The target is a cold-shock domain (CSD) protein from the Terrabacteria group, and the sequence shown may be one domain of a larger protein. The binder is a nanobody (VHH).

Target sequence: MVDGVCVWWSDEDGWGALRSDEVESDVFVHFSDVDMTGYRSLRAGQRVRFELEPYPRGQDGYFFRAHNVVMI

Starting nanobody: EVQLVESGGGVVQPGGSLRLSCAASGFTISNYMLYWYRQAAGIERELIAYITSGGSTWYVDSVKGRFTISRDNSENTMYLQMNSLRAEDTGLYYCARGNGSRRYGAANIDDYLHWGQGTLVTVSS

Predicted structure:
Amino acid sequence: MVDGVCVWWSDEDGWGALRSDEVESDVFVHFSDVDMTGYRSLRAGQRVRFELEPYPRGQDGYFFRAHNVVMI
Amino acid sequence: EVQLVESGGGVVQPGGSLRLSCAASGFTISNYMLYWYRQAAGIERELIAYITSGGSTWYVDSVKGRFTISRDNSENTMYLQMNSLRAEDTGLYYCARGNGSRRYGAANIDDYLHWGQGTLVTVSS
């Protein structure tokens, strides 16, 4: 598990990016990977904890993706 | 002047163990995410493990439970402990460091890494 912060989020697309001091590049996050009840979204500045995985299909230049993202 | 030098490769029988080392110079590993890749003949390099600067690890399924990545910041060295080795683990093993980009272009991540020269692991019956 890795701690980080949401740096931006698009409600229109349902995805955004996370940043962590442990990871040299930003991390892709899709709304389906956000573990919360109701409408799944994040906002810039939200502190999170997540599982870091490689993202071999890479979207928009991201090489990592987050799973099991929880707000902290 | 950034250098990564792998060592510890060799010939081992199936079921055996090896410990690879990646000695770093020109930078302090404590601030960097570090990777192990391997390459068998005729195949593209495969990411097999990484460790974040905070110590979180990831392994590809084919090595999970058999290989352990670690770092020793006081020795500026990363390790790969390889147990229960199989013939398909034969290959050239590389360590690598990220280049510090927050977002890469559309290319593979390995285009943005600093690479070592590799150490050969041969698992033979």

The site spans strands and neighbouring loops of the target. An acidic loop presents Glu22 and Glu24, while Leu52, Pro54 and Phe64 offer a hydrophobic surface. A second loop runs from Asp60 through the aromatic pair Tyr62 and Phe63, and the target's N-terminus is also within reach.

Residues are numbered sequentially along each chain, without an antibody numbering scheme. All structures and binding effects described here are computed predictions, and none is an experimental result.

## Trial 1: Ser101

S101D, in CDR3, ranks about level with the starting nanobody, which remains the working design. The serine only grazes target Glu24 and Ser25, and the aspartate only grazes Glu24. Nearby hydrogen bonds rearrange, with target Glu24 trading the backbones of binder Met33 and Gly100 for binder Tyr35. An added negative charge could be costly beside an acidic loop, but this position is probably too peripheral for it to matter.

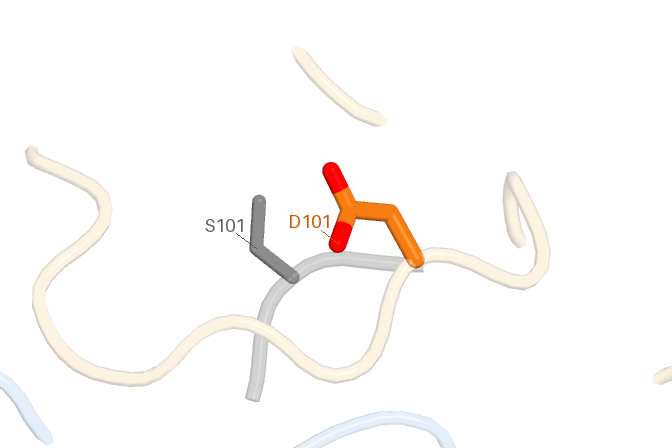
S101D, with the old side chain in gray and the new one in orange; target residues are blue in the close-ups, though none is near enough to appear here. Throughout, dashed lines are the polar contacts of just the one model drawn; the discussion ignores those that don't recur across predictions.

## Trial 2: Tyr104

Y104R leaves computed binding essentially unchanged and is not kept. The tyrosine skims target Asp60 and Gly61, whereas the arginine rests against Tyr62. Elsewhere, binder Arg102 gains a backbone hydrogen bond to target Glu24 as binder Gly100 loses one, and binder Arg103 approaches the like charge of target Arg19. The gains and losses may simply cancel.

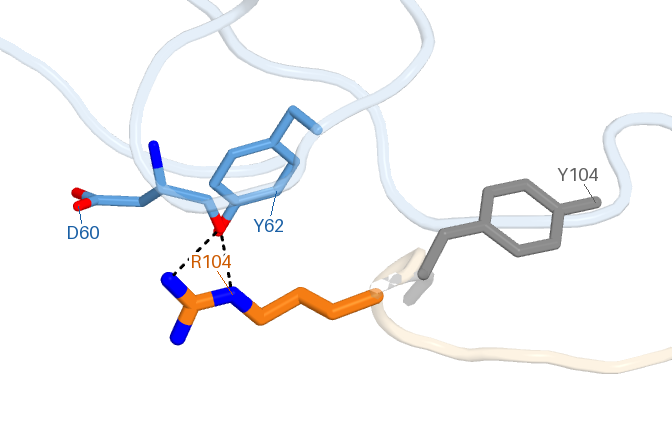
Y104R beside target Asp60 and Tyr62, with the old binder superimposed on the new pose.

## Trial 3: Gly98

With G98N, the nanobody is less likely to bind, by the model. The glycine sits at the fringe of target Glu24, and with asparagine in its place no reliable complex is predicted. Glycine has no side chain and permits unusual backbone angles, so the mutation may crowd this spot or reshape CDR3.

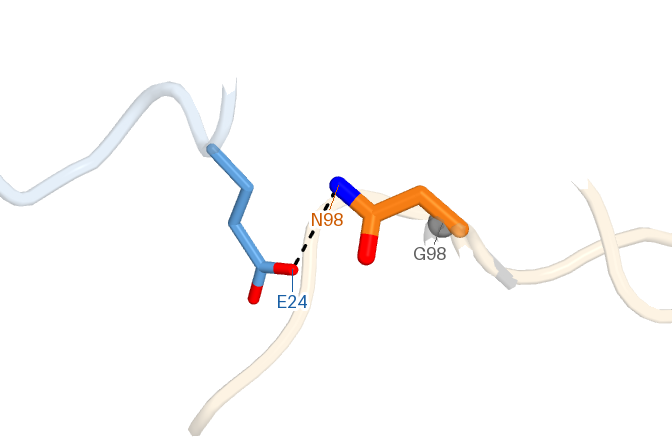
G98N near target Glu24.

## Trial 4: Trp58 and Ile109

W58Y and I109A together score below the working design. Binder Trp58 lies against target Pro54, and binder Ile109 against target Phe63 and Phe64. The mutant cannot be placed on the target with confidence. Both mutations shrink a hydrophobic side chain at the interface, a plausible cause of the loss, but their effects cannot be separated.

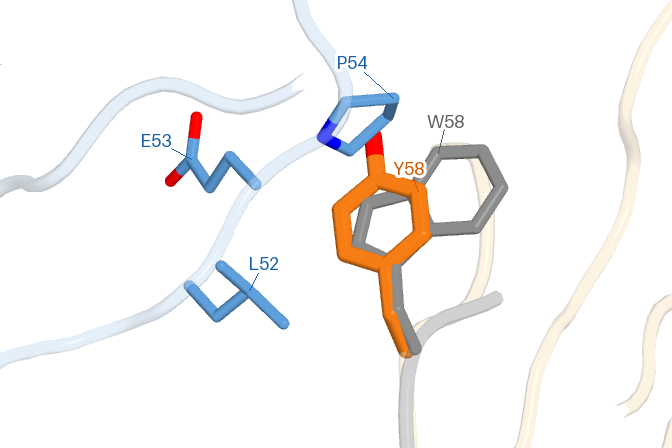
W58Y with target Leu52, Glu53 and Pro54.

## Trial 5: Met33 and Asn99

The pair M33H and N99K ranks far lower. Binder Met33, in CDR1, nestles against target Val23, Glu24 and Phe64, while binder Asn99 only brushes Glu24. No dependable binding geometry emerges for the mutant. A rigid, polar histidine may be a poor substitute for flexible methionine, although the lysine could also be responsible.

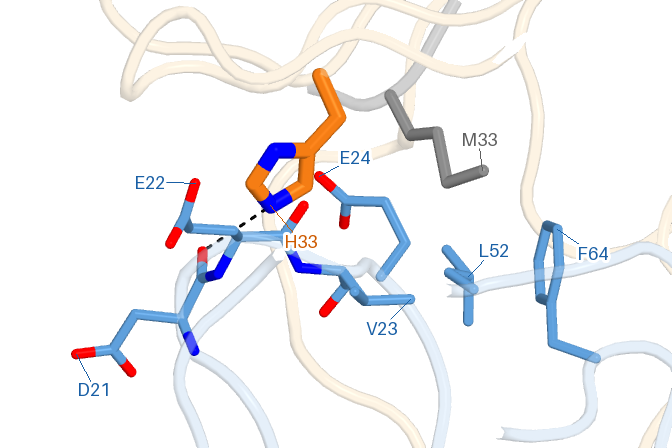
M33H among target Asp21, Glu22, Val23, Glu24, Leu52 and Phe64.

## Trial 6: Gly54 and Ile109

Combining G54N with I109A sends computed binding sharply down. Binder Gly54, in CDR2, has only marginal contact with target Glu22, and the mutant's placement is too uncertain to yield new contacts. I109A is shared with trial 4, which suggests that the isoleucine's contact with target Phe63 and Phe64 matters. Neither trial isolates it, however, and replacing the glycine could also strain CDR2.

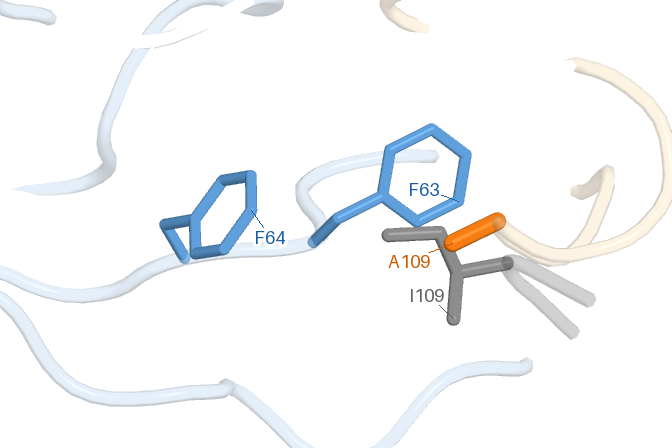
I109A opposite target Phe63 and Phe64.

## Trial 7: Tyr50

Y50F is predicted to bind better and becomes the working design. The CDR2 tyrosine lies on target Leu52, Pro54 and Phe64 and hydrogen-bonds to the Leu52 backbone. Phenylalanine gives up that bond and settles against Leu52, Glu53 and Pro54.

The ring appears to be what this largely hydrophobic patch needs, and a partly buried hydroxyl may not repay the cost of leaving water. Target Glu24 also switches its hydrogen bonding to binder Tyr35, but the same switch brings no benefit in trial 1.

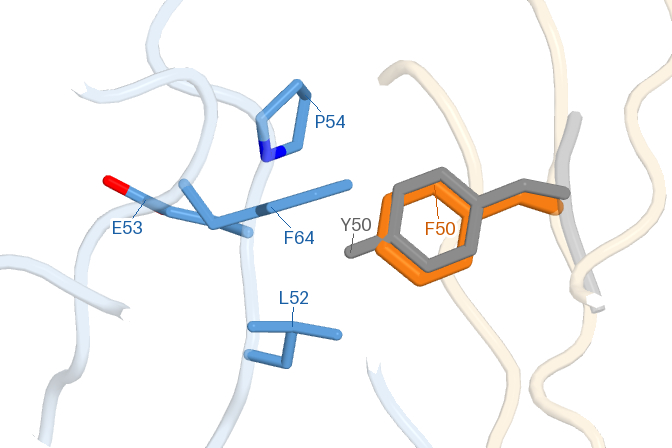
Y50F against target Leu52, Glu53, Pro54 and Phe64.

## Trial 8: Ser56

S56Y scores above the working design and is carried forward along with Y50F. The serine offers just a hydrogen bond to the backbone of target Met1. The tyrosine spreads over target Met1, Val2, Glu51 and Leu52, and hydrogen-bonds to Glu51 and the Leu52 backbone. The backbone of binder Asn99 also picks up a bond to target Glu24. The likely advantage is that the ring covers surface beyond serine's reach while its hydroxyl still finds polar partners.

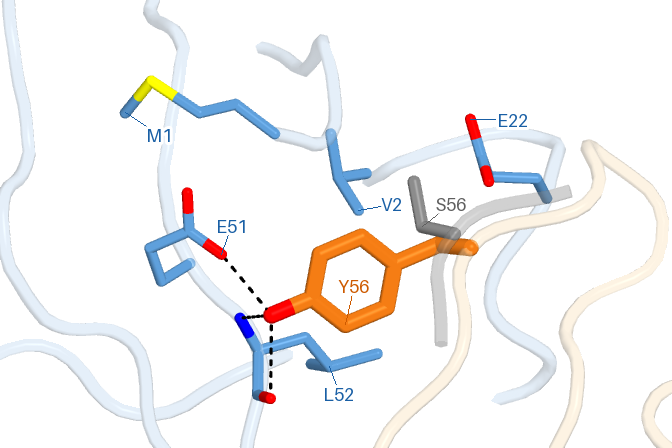
S56Y with target Met1, Val2, Glu22, Glu51 and Leu52.

## Trial 9: Thr52

T52F makes the nanobody much less likely to bind, by the model. The threonine sits against target Glu22 and hydrogen-bonds to it, while the phenylalanine variant has no convincing bound arrangement. Phenylalanine cannot supply that hydrogen bond, and its ring is probably too large for the space beside the acidic loop.

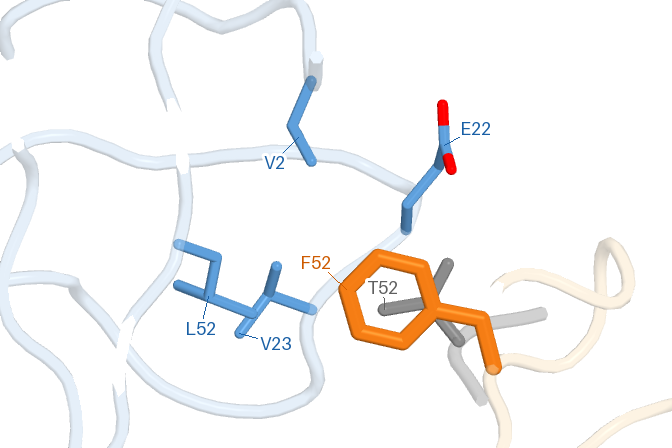
T52F near target Val2, Glu22, Val23 and Leu52.

## Trial 10: Arg102

The charge reversal R102E scores on a par with the working design and is not adopted. Binder Arg102 lies close to target Arg19, another positive charge. Glutamate removes that pairing and forms a backbone-to-backbone hydrogen bond with target Glu24. Such a bond needs no particular side chain, and any relief near Arg19 may be offset by bringing a negative charge toward the acidic loop.

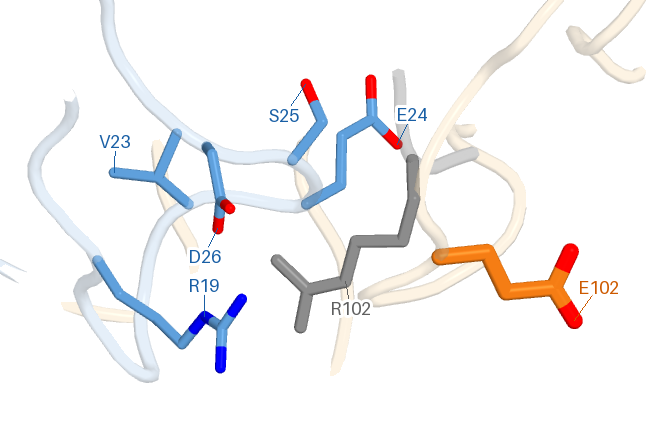
R102E with target Arg19, Val23, Glu24, Ser25 and Asp26.

## Trial 11: Asn108

Computed binding holds steady with N108Y, so the asparagine stays. It makes only glancing contact with target Phe63, whereas the tyrosine leans on target Arg57, and binder Tyr104 gains contact with target Ser25. The added contacts bring no evident reward, perhaps because Arg57 lies outside the core of the site.

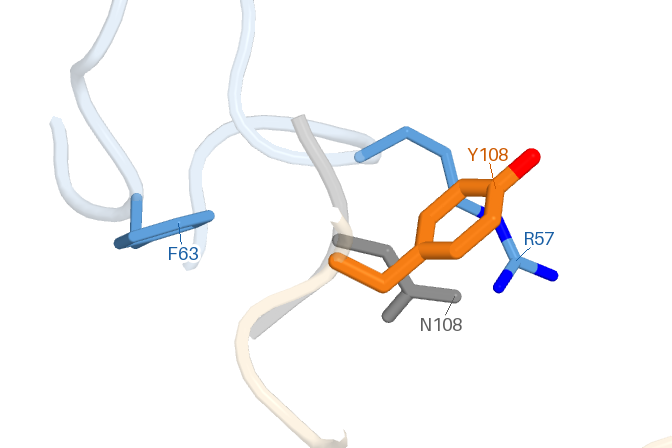
N108Y beside target Arg57 and Phe63.

## Trial 12: Tyr32 and Tyr104

Y32V with Y104I ranks about the same as the working design, and neither is kept. Binder Tyr32 touches target Glu24 in the starting complex but by now has no consistent partner, and neither does the valine. At binder position 104, contact moves from target Phe63 to Gly61 and Tyr62. Neither tyrosine seems essential, though opposing effects could be hidden within the pair.

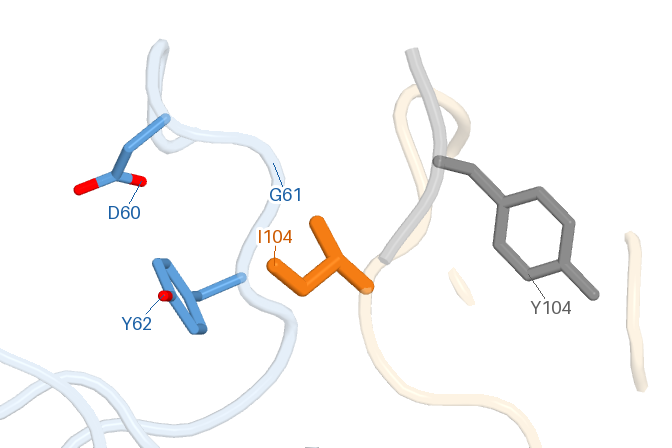
Y104I near target Asp60, Gly61 and Tyr62, with the old binder overlaid on the new pose.

## Trial 13: Phe50 and Ser101

F50Y and S101T together are predicted to bind about as well as the working design, which keeps Phe50 and Ser101. Both rings contact target Leu52, Pro54 and Phe64 here, and tyrosine restores the hydrogen bond to the Leu52 backbone. The threonine, like the serine, hardly reaches target Glu24 and Ser25.

This tempers the reading of trial 7. Phenylalanine's advantage may depend on its surroundings, which now include binder Tyr56, or the threonine may mask a loss.

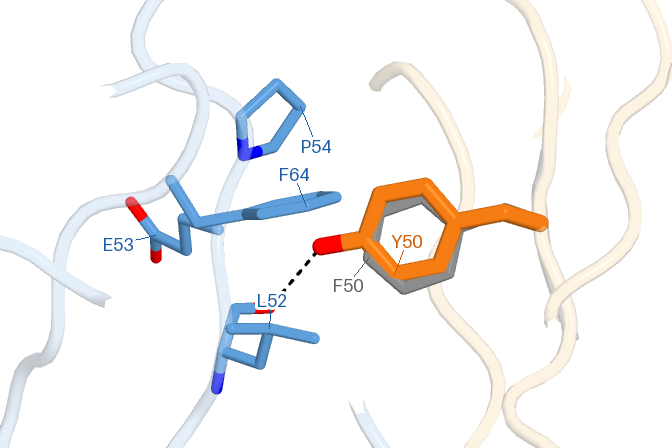
F50Y against target Leu52, Glu53, Pro54 and Phe64.

## Trial 14: Met33

M33V ranks lower than the working design. Valine keeps methionine's contacts with target Val23 and Glu24 and adds a backbone hydrogen bond to Glu24, but it no longer reaches Phe64. Binder Ile109 also loses target Phe64, and binder Asn99 loses its bond to Glu24. Methionine's length seems to matter, because it links the acidic loop to the hydrophobic surface.

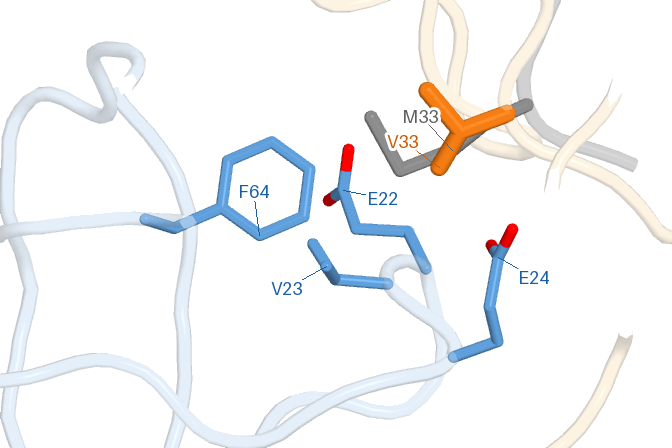
M33V with target Glu22, Val23, Glu24 and Phe64.

## Trial 15: Tyr104 and Ala107

With Y104R and A107G, computed binding goes up, and both mutations join the working design. Binder Tyr104 rests on target Phe63, whereas the arginine lies along Gly61 and Tyr62 and hydrogen-bonds to the Asp60 backbone. Binder position 107 only grazes target Phe63 as either alanine or glycine. Elsewhere in CDR3, Gly105 forms a backbone-to-backbone hydrogen bond with target Gly61, and binder Arg102 gains a salt bridge to target Asp21.

Y104R alone is neutral in trial 2, so the arginine cannot take sole credit. The glycine may let CDR3 fit the target loop more closely, but the CDR2 mutations also distinguish the two trials.

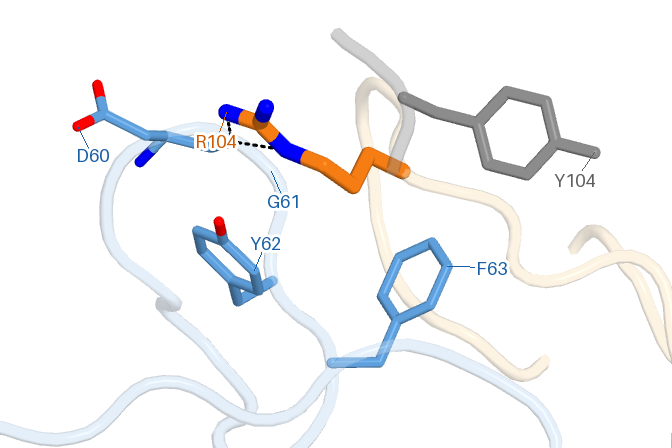
Y104R along target Asp60, Gly61, Tyr62 and Phe63.

## Trial 16: Gly98

G98D is predicted to bind worse. Where glycine scarcely meets target Glu24, aspartate presses against it and brings like charges together. Binder Asn99 loses its backbone bond to Glu24, and the salt bridge between binder Arg102 and target Asp21 disappears. Repulsion probably contributes, but neutral asparagine also ranks lower in trial 3, so a need for glycine's small size or flexibility better fits both results.

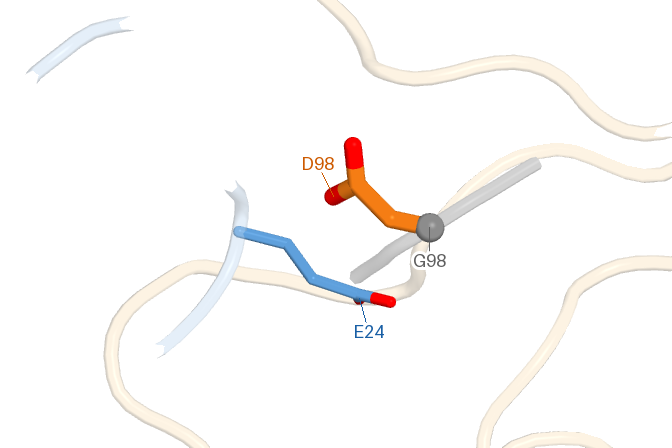
G98D next to target Glu24.

## Trial 17: Tyr112

Y112M scores below the working design. Tyrosine and methionine both lie against target Phe63, so the contacts alone do not explain the drop. One possibility is that a rigid aromatic ring pairs with phenylalanine better than a flexible chain does.

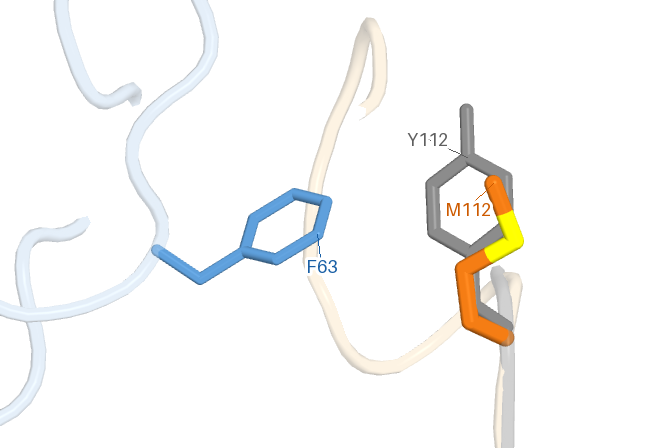
Y112M against target Phe63.

## Trial 18: Met33

M33Y is predicted to bind far worse. Methionine fits against target Val23, Glu24 and Phe64, and with tyrosine no trustworthy complex is obtained. The space probably suits a long, pliable side chain: valine falls short, while a bulky ring may not fit at all. The result for the histidine-containing pair in trial 5 is consistent with this.

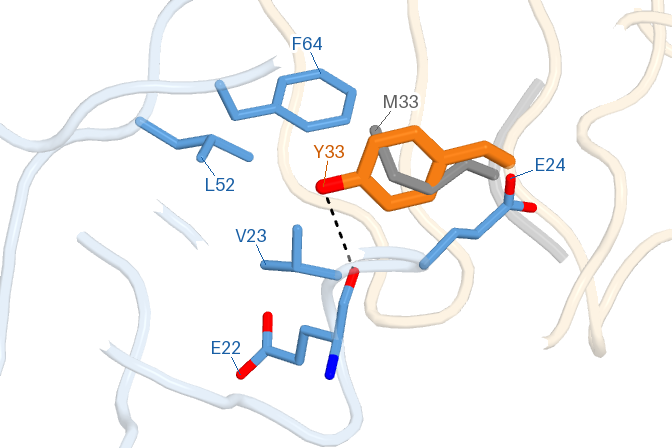
M33Y among target Glu22, Val23, Glu24, Leu52 and Phe64.

## The final design

The best design overall is the one from trial 15, carrying Y50F, S56Y, Y104R and A107G. It ranks far higher than the starting nanobody, and its interface is predicted with confidence.

Final nanobody: EVQLVESGGGVVQPGGSLRLSCAASGFTISNYMLYWYRQAAGIERELIAFITSGGYTWYVDSVKGRFTISRDNSENTMYLQMNSLRAEDTGLYYCARGNGSRRRGAGNIDDYLHWGQGTLVTVSS

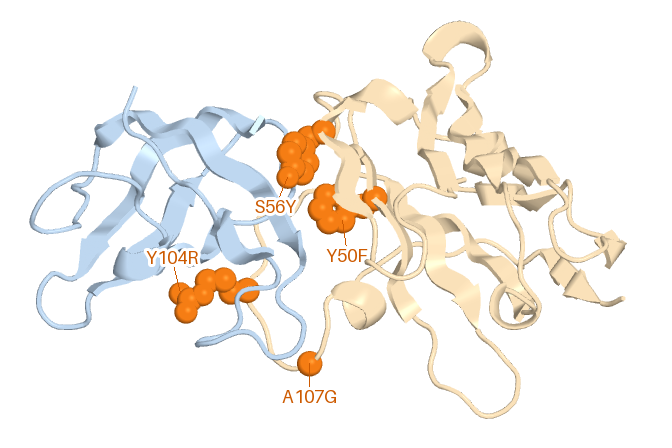
The whole final complex, with the target in pale blue, the binder in pale orange and the side chains that differ from the start as orange spheres.

## What this target wants from a binder

Over the target's strands, the predictions favor aromatic and hydrophobic side chains. Binder Phe50 covers target Leu52, Pro54 and Phe64, with binder Leu47 and Trp58 also meeting Pro54, and tyrosine may serve at position 50 in some settings. Binder Tyr56 gives the most clearly attributable gain, combining packing near the target's N-terminus with hydrogen bonds to target Glu51 and Leu52.

At the acidic loop, the predictions favor hydrogen bonding and a close fit. Binder Thr52 and Ser53 hold target Glu22, while binder Tyr35 and the CDR3 backbone hold target Glu24. Binder position 33 does best with methionine, which reaches from this loop to target Phe64, and position 98 does best with glycine.

At the target's aromatic loop, the predictions favor keeping binder Tyr112 and, less certainly, Ile109 against target Phe63. Binder Arg104 and Gly107 are favored as a pair, in a CDR3 that hydrogen-bonds to the backbone of target Asp60 and Gly61.

The binder changes to avoid, by the model, are a bulky ring at position 33 or 52, a shorter side chain at 33, asparagine or aspartate at 98, and loss of the ring at 112. Both pairs containing I109A also rank lower. The mutations tried at 32, 101, 102 and 108 leave predicted binding about where it is, so an added contact at the margin is not in itself a reason to expect improvement.